# Recognition of a cyclase family protein by a minibinder

The target, a cyclase family protein, had the sequence: MKYDLTIQVDMCLMEQWLSTQENRHLATGHVGTHLDTYEKSVIPLDYITCPGILWDISNIAENREIALSDIEDLNIPENAFLLIRTGRSEREKYGTVDYFREHPQLSNELIQWLSNKPLRFLGIDCSGIRRGKEHEPADRLLEKHGIFVIENLSGLNQLLDADVFQVYTLWFDDPVATGLRCKVVADIGEK

The starting minibinder, 65 residues long, had the sequence: MKKTAEEVVKLAKEAFEDMDENEVAEYGFIQFPNDNSFPDKLQKGPTKEEKEQVIIDHYEKVLSN

The site on the target combined helices and loops. It offered nonpolar and aromatic side chains, including Leu13, Trp17, Tyr94, Val97 and Phe100, among polar ones such as His30, Arg101, Arg131 and His135. Every structure and binding outcome described here came from computational prediction rather than measurement.

Each design was made from, and compared with, the best one so far, called the parent. The starting binder could not be placed reliably on the target, so its residues had no assignable contacts.

## The binder's second helix and the loop after it

The N34V edit replaced a polar amide in the binder's loop with a branched hydrocarbon. The variant was predicted to bind less strongly than the parent. Its placement remained uncertain, and no contact explained the loss.

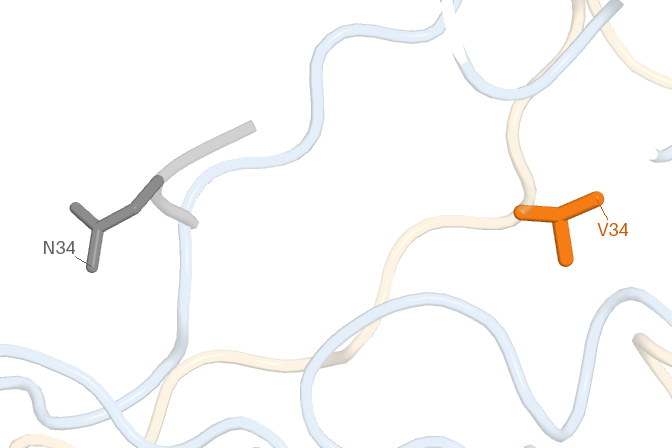
The N34V edit, with the old binder laid onto the new pose, is shown with the old side chain gray and the new orange; target residues, blue in close-ups, are too distant to appear here. Throughout, dashed lines are the polar contacts of just the one model drawn; the text follows the consensus of the predictions, so the two can differ.

One position earlier, P33I exchanged the loop's proline for isoleucine. This design looked like a worse binder in the models and also lacked a settled pose. Proline restricts the backbone, so its removal may have loosened the loop.

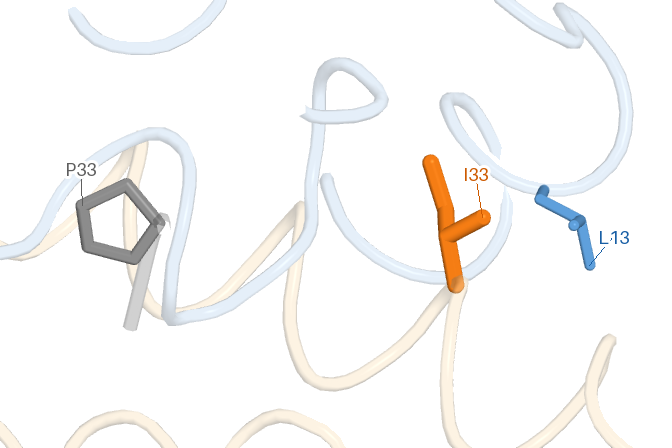
P33I is shown near target Leu13, with the old binder laid onto the new pose.

In the second helix, Y27W/I30M enlarged an aromatic side chain and made a branched one flexible. The computed effect was to weaken binding. Without a dependable pose, neither edit could be singled out.

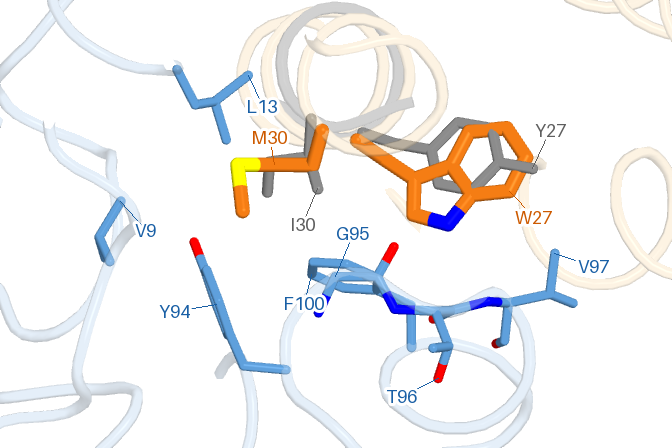
Y27W/I30M is shown with target residues including Tyr94, Val97 and Phe100.

The P33Y edit put an aromatic ring in place of the loop proline. Against the target, it was predicted to perform worse than the parent. No clear pose emerged, but the similar result with isoleucine suggested that losing proline mattered.

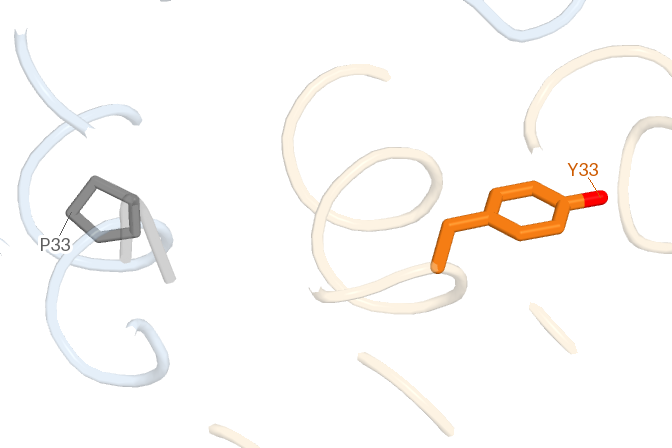
P33Y is shown with the old binder laid onto the new pose and no target residue close enough to draw.

Early in the second helix, N22T replaced asparagine with threonine. The resulting sequence was expected to bind more loosely. Its position on the target was unresolved, as was the cause.

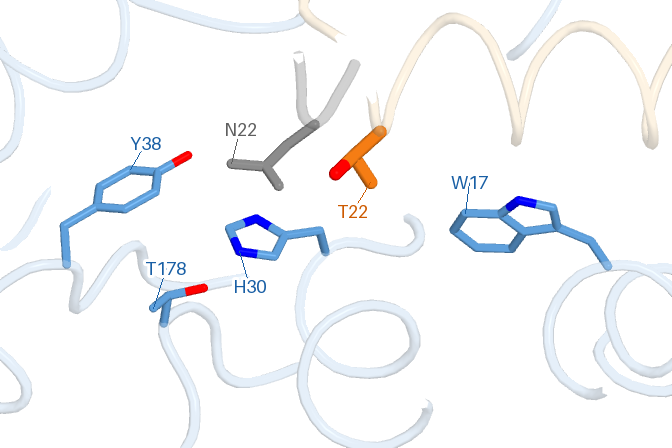
N22T is shown with target Trp17, His30, Tyr38 and Thr178.

## Across the binder's first three helices

The E17K/M19Q design reversed a charge in the first helix and made the following loop more polar. It was modelled as binding less strongly than the parent, with no trustworthy contacts to show why.

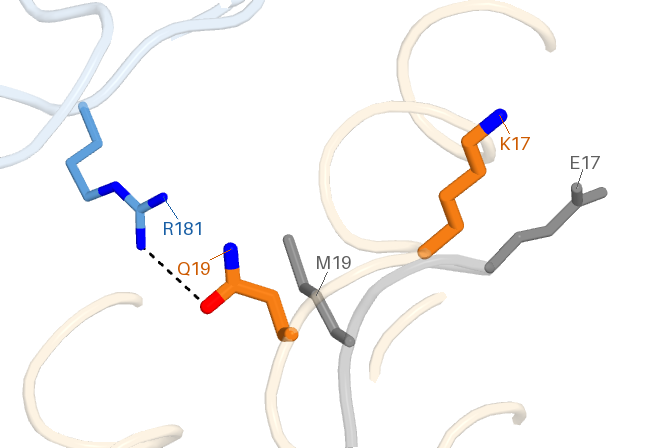
E17K/M19Q is shown near target Arg181, with the old binder laid onto the new pose.

Next, I30K/P39L put a positive charge in the second helix and replaced a proline in the third. The variant looked like a poorer binder in the prediction. Its placement was again uncertain, and the two effects could not be separated.

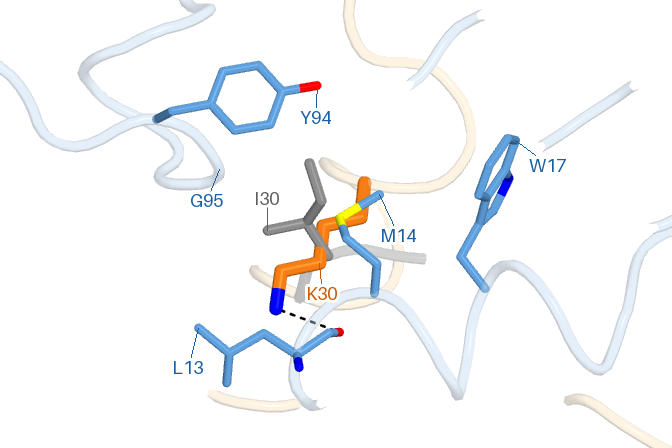
The I30K edit is shown with target Leu13, Met14, Trp17, Tyr94 and Gly95.

Also in the third helix, N36L exchanged an amide for a hydrocarbon of similar size. This was predicted to weaken binding, though no reliable pose supplied a reason. The starting sequence remained the parent.

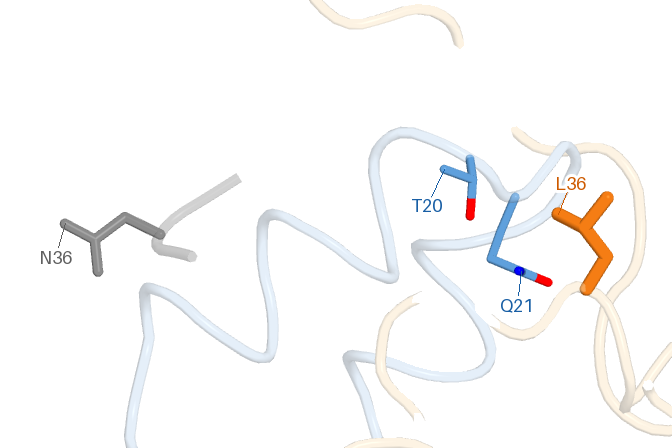
N36L is shown near target Thr20 and Gln21, with the old binder laid onto the new pose.

The L11E/E23Q design added a carboxylate to the first helix and removed one from the second. It performed far better than the parent in the models, took up a defined pose and became the new parent. Binder Gln23 rested against target Phe100 and hydrogen-bonded to His135 and the backbone of Ser127, while binder Glu11 only grazed target Val97 and Arg101. A neutral amide is easier to bury than a carboxylate and can also donate hydrogen bonds, which may have helped, but neither edit was tested alone.

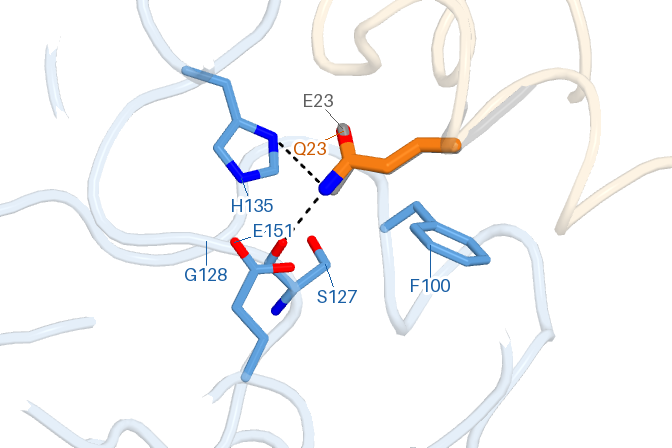
The E23Q edit is shown with target Phe100, Ser127, Gly128, His135 and Glu151.

## The target loops around Glu102 and Tyr94

The D18I edit replaced a first-helix aspartate that hydrogen-bonded to the backbone of target Glu102, lay against Arg131 and shared a backbone-to-backbone hydrogen bond with Gly132. The sequence was predicted to bind far more loosely, and the defined pose was lost. An isoleucine side chain cannot hydrogen-bond, so the edit probably removed a polar anchor.

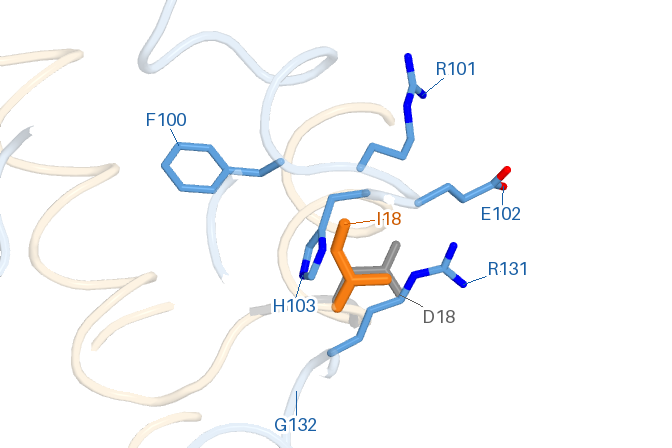
D18I, laid onto the parent's pose, is shown with target residues including Glu102, Arg131 and Gly132.

The D18L/I30R design changed the same aspartate together with binder Ile30, which sat against target Tyr94 and Gly95. Computed binding was much weaker than the parent's, and placement became uncertain. Loss of the carboxylate, a charge at a packing position, or both could have been responsible.

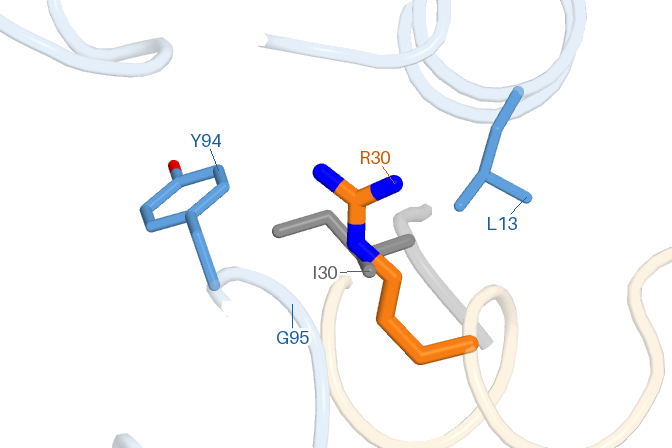
The I30R edit is shown with target Leu13, Tyr94 and Gly95.

## Target Trp17 and the loops across the site

In the second helix, A25F enlarged an alanine that made no consistent target contact. The variant looked like a far better binder in the models and became the parent. Binder Phe25 only brushed target Trp17 and Ala27, but contacts appeared elsewhere: binder Glu26 and Asp40 hydrogen-bonded to target Asn152 and Trp17, respectively, and binder Phe29 met target Val31. The ring may have helped mainly by settling the surrounding interface.

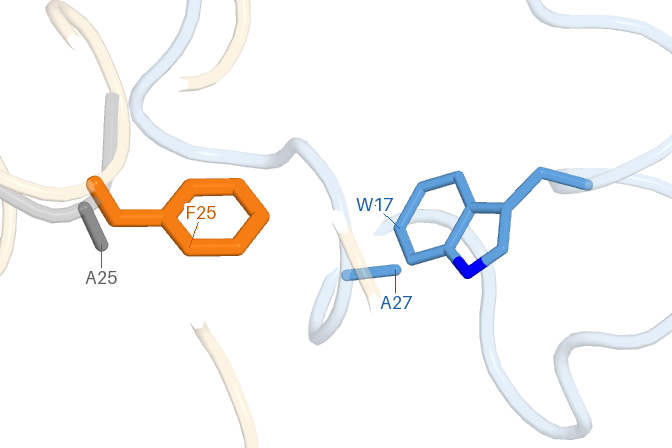
A25F is shown with target Trp17 and Ala27.

The D18E edit kept the charge but lengthened the binder residue that contacted target Glu102, Arg131 and Gly132. Its predicted effect was to weaken binding greatly, leaving no reliable pose. Since glutamate fared badly, as the nonpolar replacements had, this position seemed to need the short reach of aspartate as well as its polarity.

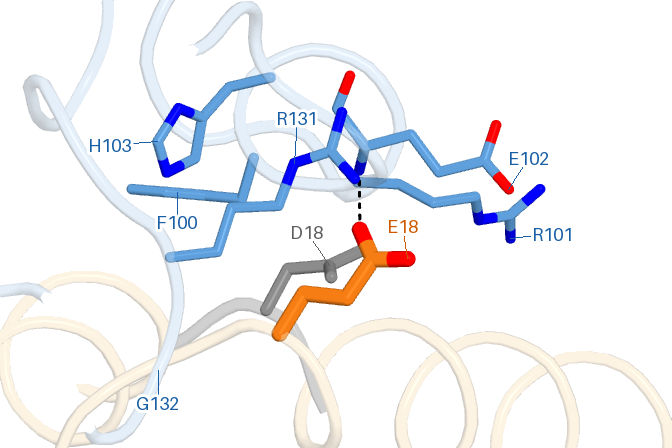
D18E is shown with target Phe100, Arg101, Glu102, His103, Arg131 and Gly132.

Made on its own, I30K replaced the binder isoleucine lying against target Tyr94 and Gly95. The design was computed to perform far worse than the parent and could no longer be placed with confidence. Compact, branched hydrocarbon probably suited this surface, a reading consistent with the paired designs containing methionine, lysine or arginine here.

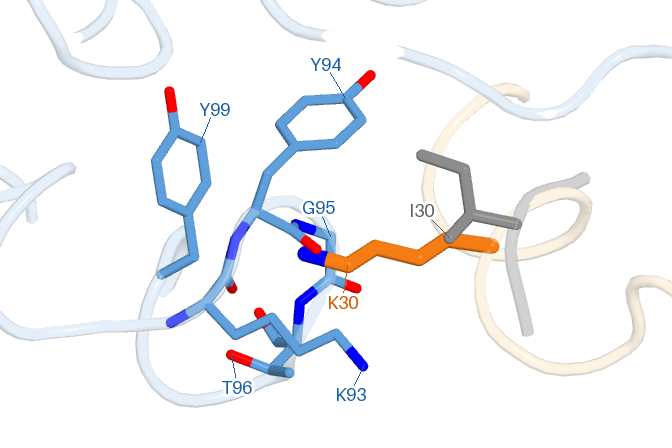
I30K, laid onto the parent's pose, is shown with target Lys93, Tyr94, Gly95, Thr96 and Tyr99.

The single edit P39L replaced the third-helix proline that touched target Trp17. This sequence was predicted to bind more tightly and was kept. Binder Leu39 retained the Trp17 contact, while binder Ala15, Gln23 and Asn36 gained packing against target Val97, Phe100 and Trp17, respectively. Leucine may have fitted the indole better or steadied the helix. Its earlier pairing with I30K, in a different parent, may have concealed that benefit.

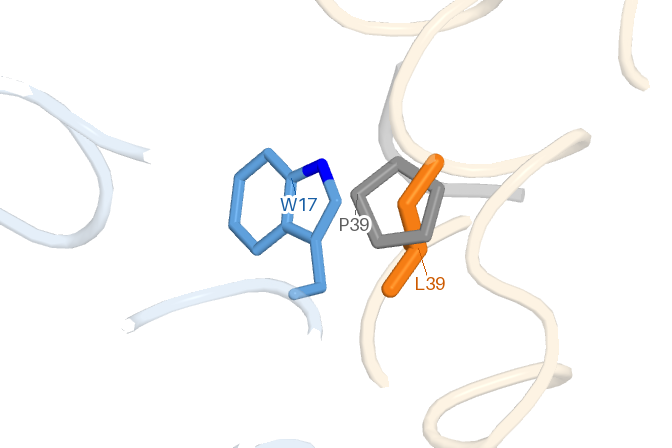
P39L is shown with target Trp17.

## The whole interface

The best design carried L11E/E23Q/A25F/P39L. Its interface was confidently modelled, and it was predicted to bind far better than the start.

Its sequence was: MKKTAEEVVKEAKEAFEDMDENQVFEYGFIQFPNDNSFLDKLQKGPTKEEKEQVIIDHYEKVLSN

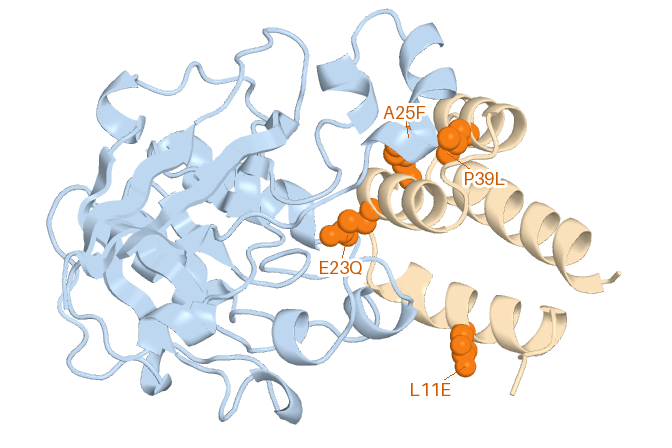
The final complex is shown with the target pale blue, the binder pale orange and the side chains that differ from the start as orange spheres.

The predictions favored nonpolar side chains around target Trp17, supplied by binder Phe25, Phe29 and Leu39, and a branched hydrocarbon, binder Ile30, against target Tyr94. Binder Met19 and Tyr27 helped cover target Phe100, while binder Pro33 met target Leu13 and Met14.

Among polar residues, they favored aspartate at binder position 18, bonded to the backbone of target Glu102, and neutral Gln23, tested only alongside Glu11. The final model also held hydrogen bonds from binder Asn22 to target His30 and Tyr38 and from binder Glu26 to target Tyr94 and Asn152, plus a salt bridge between binder Glu14 and target Arg101. The predictions weighed most clearly against a longer or nonpolar side chain at binder position 18 and a long, positively charged one at position 30.